# Reshaping a nanobody against a TetR family regulator

The target is a TetR family transcriptional regulator C-terminal domain-containing protein from Pseudonocardiaceae, possibly just one domain of it: MTSLNRPGPALDTVRDFIRSYVTECREDAERKGCLVTNTATELLPRDAKAARRVDIAFGELEAALAGTLSRAQQEGDLAPDKDPRALARFLVTFIQGIRVVGKTDDARRLHEAVDQALSLLA

The starting binder is a nanobody (VHH): EVQLVESGGGLVQAGGSLRLFCAASGFTVSDYDMAWLRQAPGKRREWVALIRKDGSIWYADSVKDRFTISRDNAKNTVSLQMNSLKPEDTAIYFCARYPPTERTLWGQGTQVTVSS

Predicted starting complex, target first:
Amino acid sequence: MTSLNRPGPALDTVRDFIRSYVTECREDAERKGCLVTNTATELLPRDAKAARRVDIAFGELEAALAGTLSRAQQEGDLAPDKDPRALARFLVTFIQGIRVVGKTDDARRLHEAVDQALSLLA
Amino acid sequence: EVQLVESGGGLVQAGGSLRLFCAASGFTVSDYDMAWLRQAPGKRREWVALIRKDGSIWYADSVKDRFTISRDNAKNTVSLQMNSLKPEDTAIYFCARYPPTERTLWGQGTQVTVSS
């Protein structure tokens, strides 16, 4: 999994991070990255403890993405009228869609969807 | 070849005005979001103004009501009118094209120096 804390252009780091979900979905669906998504899709809305764990995990990912996008903005790659927190929130939601759809869909379609989502960062 | 060339920089006293120009070649400015950024010595680049292809405009709080970004589609240029200049506006000013397909396209920059 690509780290959001790696050195280099922050916007490229976000793009690589999001793209890594397609690769992992195809090859290692049961290993990682799916735990939070599987919990959200299988246990919500029935289980208050699971809902709290999912909220915490989504919040942590959102904060990490927002921080990296804010860095991209200061670097001049993300426009200043974009909202890093709103984009991060969108990306967290989008990633869950990839995890669900990636269980049953062609990798080509997933890459095309990621390209569309990442175009919002351009 | 795609390029941006800035001009209009110079030395001006505080309270004065300058107009910067950015000439684009190899693409049409109205098809893209266009911006001015600046970099003072020893500082990171900062956004100054953005004009989107739909015409909406953003300004940094530090320049709002003093600077005006505009686009001339007939001349394929973007300009920055800078009024009520302050010493802290001293910087190299860069024109930029957004959204980047791969990377933001930058001009070479034009120096603005505001003396007190």

Residues are numbered sequentially along each chain, not by an antibody scheme. All structures and binding outcomes here are computed predictions, not measurements.

The site centres on the target's G76–K82 loop and the helix end preceding it. The binder's framework residues R45 and W47 hydrogen-bond to the backbone of target E75 and Q73 respectively, and W47 also lies against the loop. In CDR2, R52 forms a salt bridge with target D81, with W58 alongside. In CDR3, Y98 and T104 hydrogen-bond to the backbone of target G76, while P99 rests on the target's last residue, A122.

## 1. W58E

The binder with W58E is predicted to underperform the starting design, which remains the current lead. W58 packs against target P80 and D81, whereas the variant cannot be placed reliably. Glutamate probably suits this spot poorly because it removes a broad ring and brings negative charge toward an aspartate.

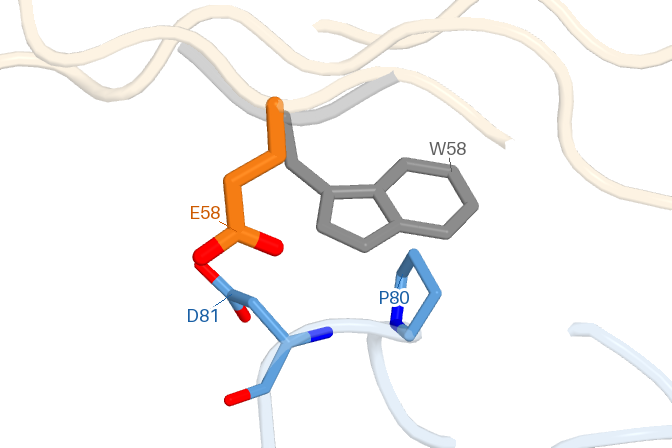
W58E beside target P80 and D81, with the old side chain gray, the new one orange and target residues blue. Here and below, any dashes link polar atoms that lie close in one sampled model; the description keeps to bonds found in a majority of the models.

## 2. T101Y

Here T101Y raises predicted binding and is carried forward. T101, in CDR3, has no steady contact, but tyrosine reaches D115 and S119 on the target's C-terminal helix. Elsewhere, binder R103 gains packing and a salt bridge with target D12, and W106 settles on target G76, while P99 loses its packing on A122. The longer aromatic side chain seems to extend the interface onto surface that threonine cannot reach.

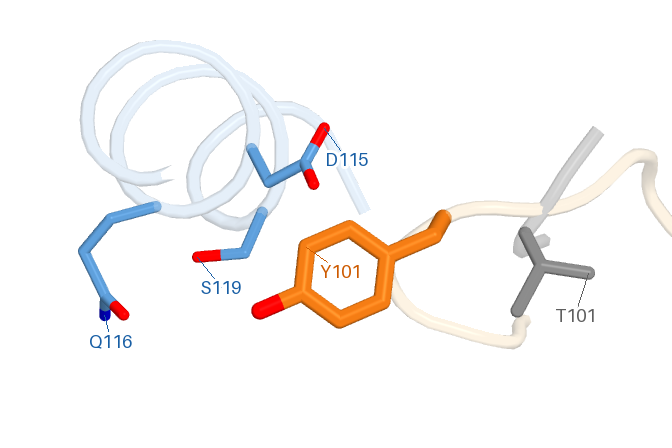
T101Y with target D115, Q116 and S119.

## 3. E102D and T104H

If the binder takes on E102D and T104H, its engagement with the target will likely be severely impaired, so neither is kept. In the current lead, the E102 backbone hydrogen-bonds to target R15, and T104 to target D77. The variant has no dependable pose. Aspartate could in principle keep a backbone bond, which makes the bulky histidine the more natural suspect, but the substitutions are not separated.

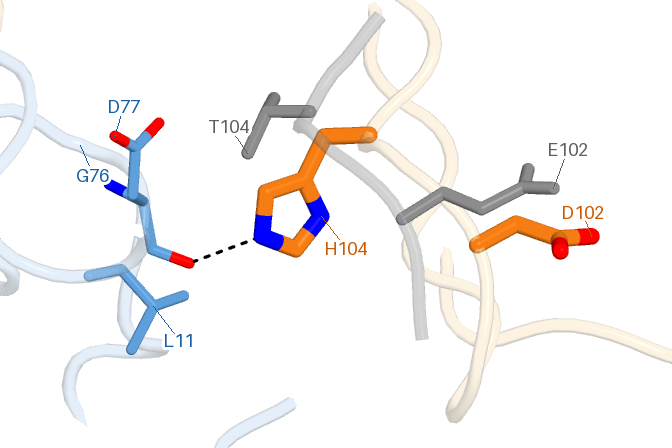
E102D and T104H with target L11, G76 and D77.

## 4. P100K and R103A

With P100K and R103A, the binder is predicted to perform far below the current lead. P100 packs on target S119 and R103 pairs with target D12; after the change, no convincing complex emerges. Lysine frees a backbone that proline restrains, and alanine removes a charged contact. Either could contribute.

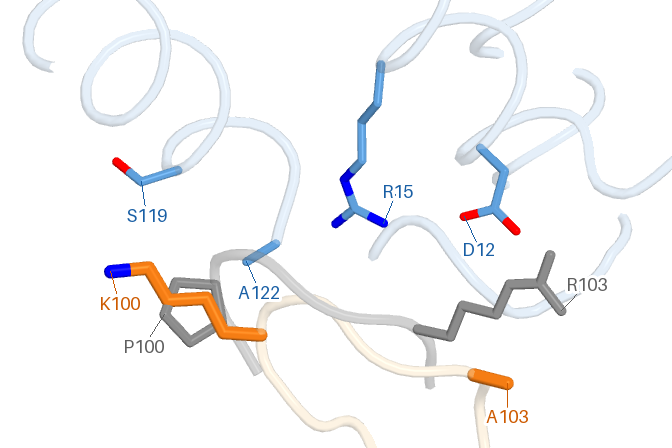
P100K and R103A with target D12, R15, S119 and A122.

## 5. R52Y and T104N

When R52Y and T104N are introduced, predicted binding is greatly weakened, and the binder's placement becomes uncertain. R52 sits near the like charge of target K82, but it also forms the salt bridge to D81, which tyrosine cannot supply. Asparagine is polar like T104, yet may be the wrong shape to keep the bond to target D77. The blame cannot be apportioned.

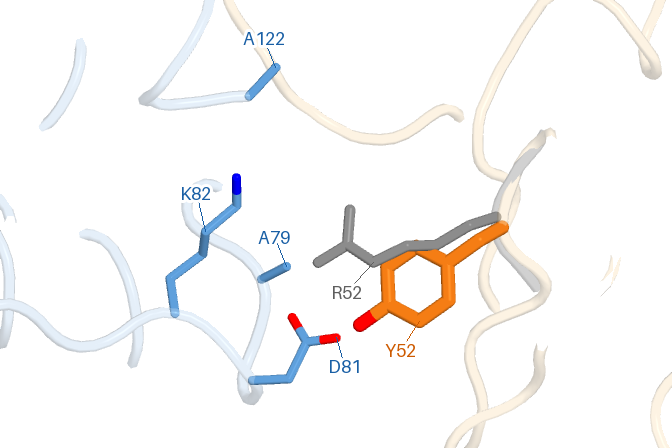
R52Y with target A79, D81, K82 and A122.

## 6. Y98T and R103D

Combining Y98T with R103D badly hurts predicted binding. Y98 hydrogen-bonds to the target G76 backbone and packs on G76 and D77, and threonine is much shorter. R103D turns the partner of target D12 into a like charge. Lost bulk and repulsion are both plausible causes, with no trustworthy pose to distinguish them.

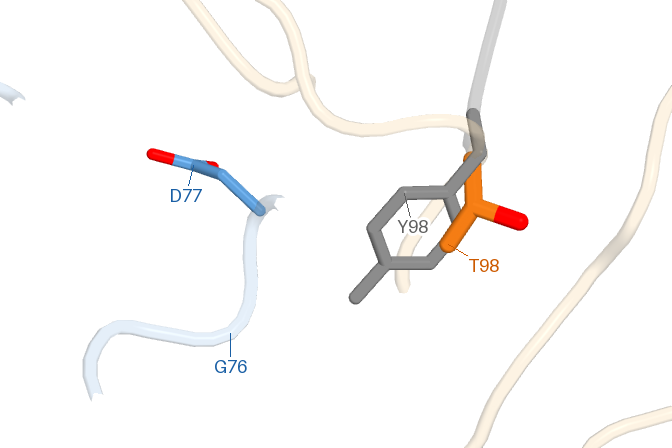
Y98T with target G76 and D77.

## 7. Y98G and T104I

The binder with Y98G and T104I is expected to underperform the current lead by a wide margin. Glycine removes the side chain lying on target G76 and D77, and isoleucine keeps the branching of T104 without its hydroxyl. No settled pose results, perhaps because the pair disturbs neighbouring holds on the same loop.

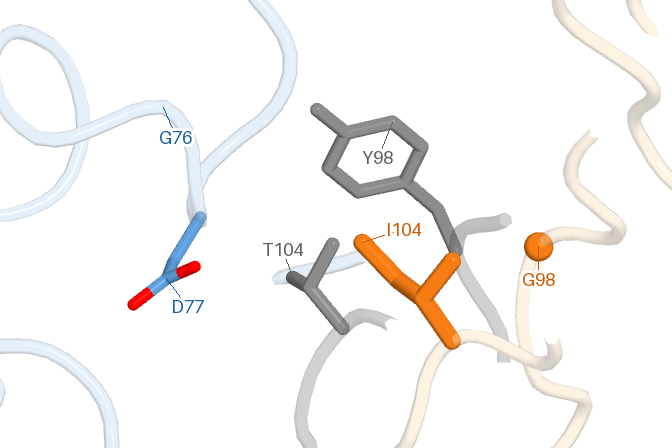
Y98G and T104I with target G76 and D77.

## 8. R52Y and R103H

Here R52Y with R103H sharply lowers predicted binding, again leaving the pose unresolved. The binder's arginines pair with target D81 and D12 respectively, and neither tyrosine nor a mostly neutral histidine offers that charge. R52Y has now appeared in two poor pairs, which is suggestive but does not isolate it.

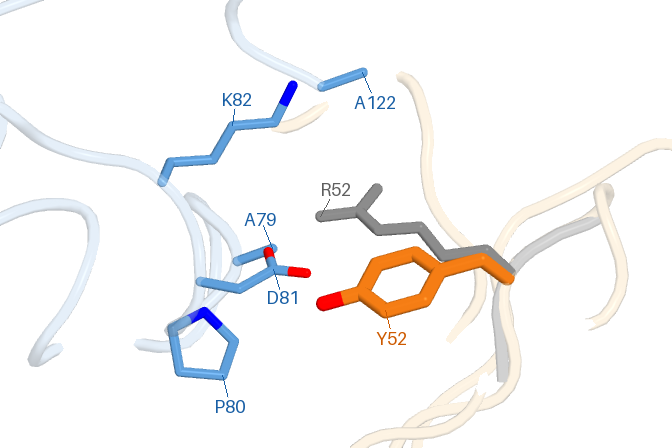
R52Y with target A79, P80, D81, K82 and A122.

## 9. Y101M

If the binder takes on Y101M, its engagement will likely be impaired, so tyrosine stays. Y101 packs on target D115 and S119, while the methionine variant has no reliable placement. Since both threonine and methionine fare worse, a flat ring with a polar tip appears to suit this helix face better than length or hydrophobicity alone.

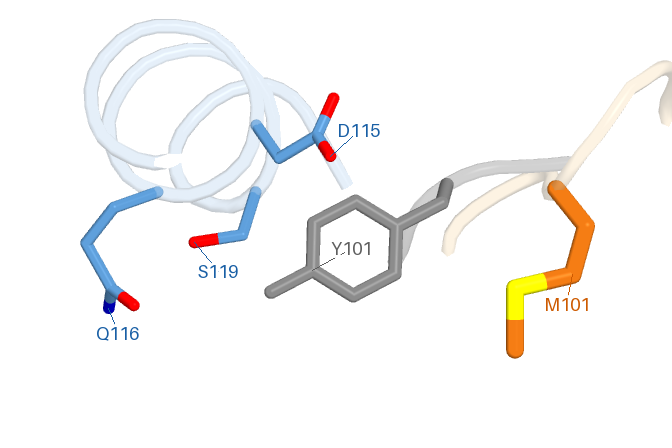
Y101M with target D115, Q116 and S119.

## 10. Y98L

With Y98L, the binder is predicted to perform like the current lead, which is retained. Leucine gives up the hydrogen bond and packing at target G76 and D77, and packs on A79 instead. Binder R103 moves from target D12 to pack on P9 and D77, and W58 gains contact with D81. This looks like an even trade, suggesting that the tyrosine's hydrogen bond is replaceable.

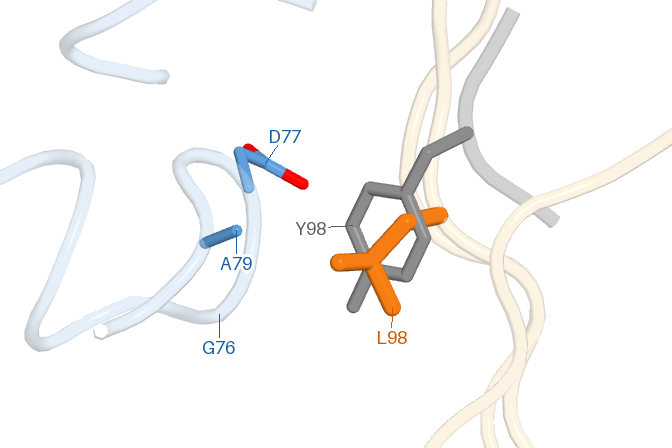
Y98L with target G76, D77 and A79.

## 11. D33P and Y98L

When D33P and Y98L are introduced together, predicted binding improves, and both enter the current lead. L98 again exchanges target G76 and D77 for A79. Binder R45 regains its bond to the E75 backbone, W58 packs on D81, and the P100 backbone bonds to R15. Meanwhile W47, Y101 and R103 lose packing on target L78, D115 and D12 respectively.

Y98L alone makes little predicted difference, so D33P appears to supply the gain, at least alongside leucine. Neither residue at this CDR1 position steadily touches the target. The effect is presumably indirect, perhaps a stiffer backbone or less negative charge near an acidic loop.

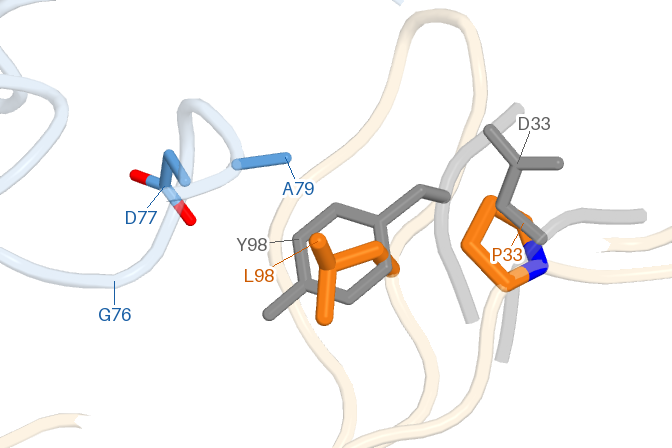
D33P and Y98L with target G76, D77 and A79.

## 12. D54G and P99N

The pair D54G and P99N helps predicted binding and is carried forward. Position 54, in CDR2, has no steady contact before or after. P99 only grazes target A122, and N99 merely brushes R15, L121 and A122. The firmer gains lie elsewhere: binder W47 packs on target L78, L50 on A79 and L98 on A122. Added backbone freedom may let these side chains settle, but neither substitution can be credited individually.

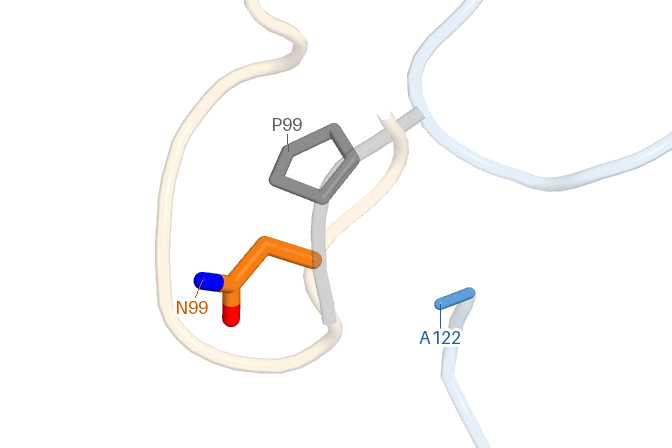
P99N with target A122.

## 13. L98Y

The binder with L98Y is predicted to underperform the current lead, so leucine stays. Tyrosine recovers its bond and packing at target G76 and D77 but gives up A79 and A122. Binder L50 also loses A79, and R103 trades packing on P9 and D77 for a salt bridge with D12. Leucine and tyrosine are about equal in step 10, so the preference evidently depends on context, possibly because leucine now reaches both alanines.

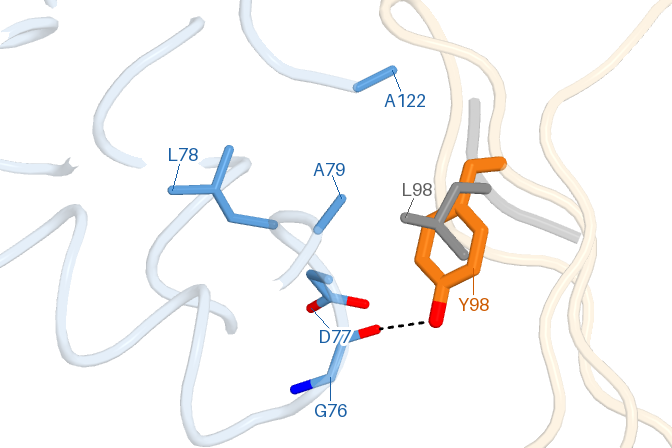
L98Y with target G76, D77, L78, A79 and A122.

## 14. R103N

Here R103N keeps predicted binding steady, and the current lead is unchanged. Arginine packs on target P9 and D77 and forms a salt bridge with D77; asparagine instead hydrogen-bonds to D12. A positive charge thus seems dispensable in this design, a caution against blaming the earlier paired losses on position 103 alone.

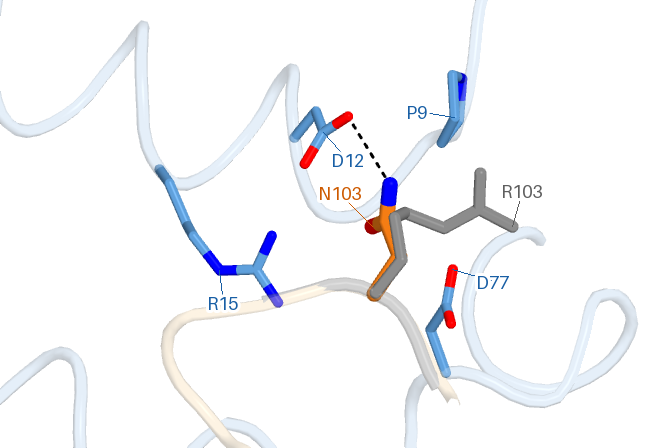
R103N with target P9, D12, R15 and D77.

## 15. L50I and L98N

If the binder takes on L50I and L98N, its engagement will likely be greatly impaired. L50 packs on target A79 and D81, whereas isoleucine only skims the loop. N98 keeps A122 but loses A79. Binder P33 gains packing on A122, yet R45 and W47 lose their backbone bonds, and W47 leaves L78. Altered branching and added polarity may together loosen the nonpolar fit around A79, unseating the framework.

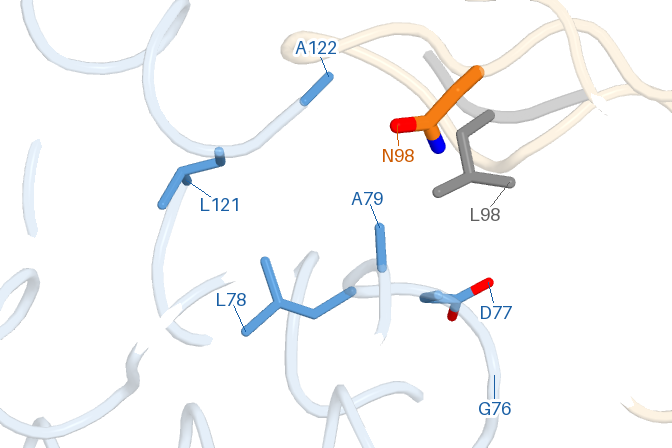
L98N with target G76, D77, L78, A79, L121 and A122.

## 16. T104F

With T104F, the binder is predicted to perform far worse than the current lead. T104 hydrogen-bonds to the target G76 backbone and to D77, using both side chain and backbone. Phenylalanine makes only glancing contact there. The same R45 and W47 contacts disappear as in step 15, and a new bond from binder R44 to the target Q74 backbone does not compensate. The position appears to need a small hydroxyl-bearing residue, consistent with the poor pairs containing histidine, asparagine or isoleucine there.

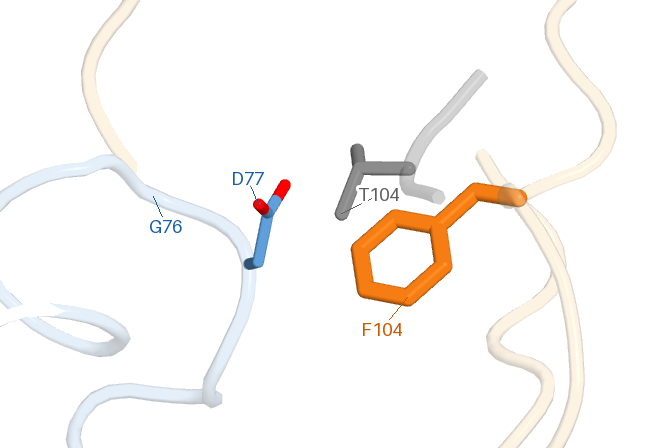
T104F with target G76 and D77.

## What this target wants

The best design comes from step 12 and carries D33P, D54G, Y98L, P99N and T101Y: EVQLVESGGGLVQAGGSLRLFCAASGFTVSDYPMAWLRQAPGKRREWVALIRKGGSIWYADSVKDRFTISRDNAKNTVSLQMNSLKPEDTAIYFCARLNPYERTLWGQGTQVTVSS

It is predicted to bind far better than the starting nanobody, with a confidently modelled interface.

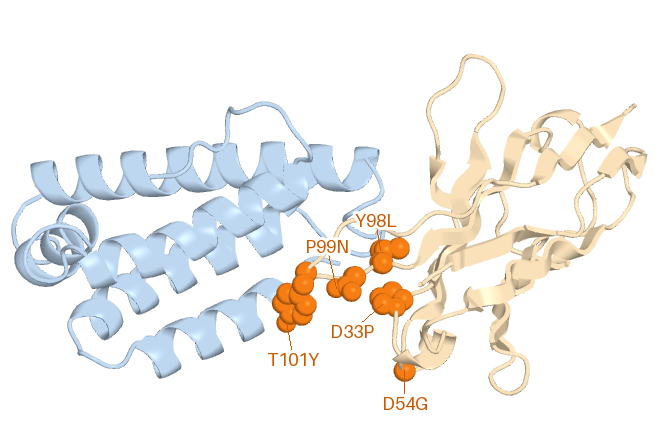
The final complex, with the target pale blue, the binder pale orange and side chains that differ from the start as orange spheres.

The predictions favor a close grip on the target's G76–K82 loop. Binder T104 supplies compact hydrogen bonding to G76 and D77, L50 and L98 cover A79 with nonpolar surface, and W58 lays a ring on P80 and D81. R52 pairs with D81, though its contribution is never isolated. Framework R45, W47 and W106, never substituted here, hold the loop and the preceding helix end.

On the target's C-terminal helix, the predictions favor tyrosine at binder position 101, which finally packs on L118 and S119 and bonds to the D115 backbone, supported by P100. Position 103 accepts arginine or asparagine. P33 and the G54/N99 pair seem to help indirectly.

The predictions argue against bulk at 104, an acid at 58, methionine at 101, a return to tyrosine at 98 in the final design, and combined changes that weaken the packing around target A79.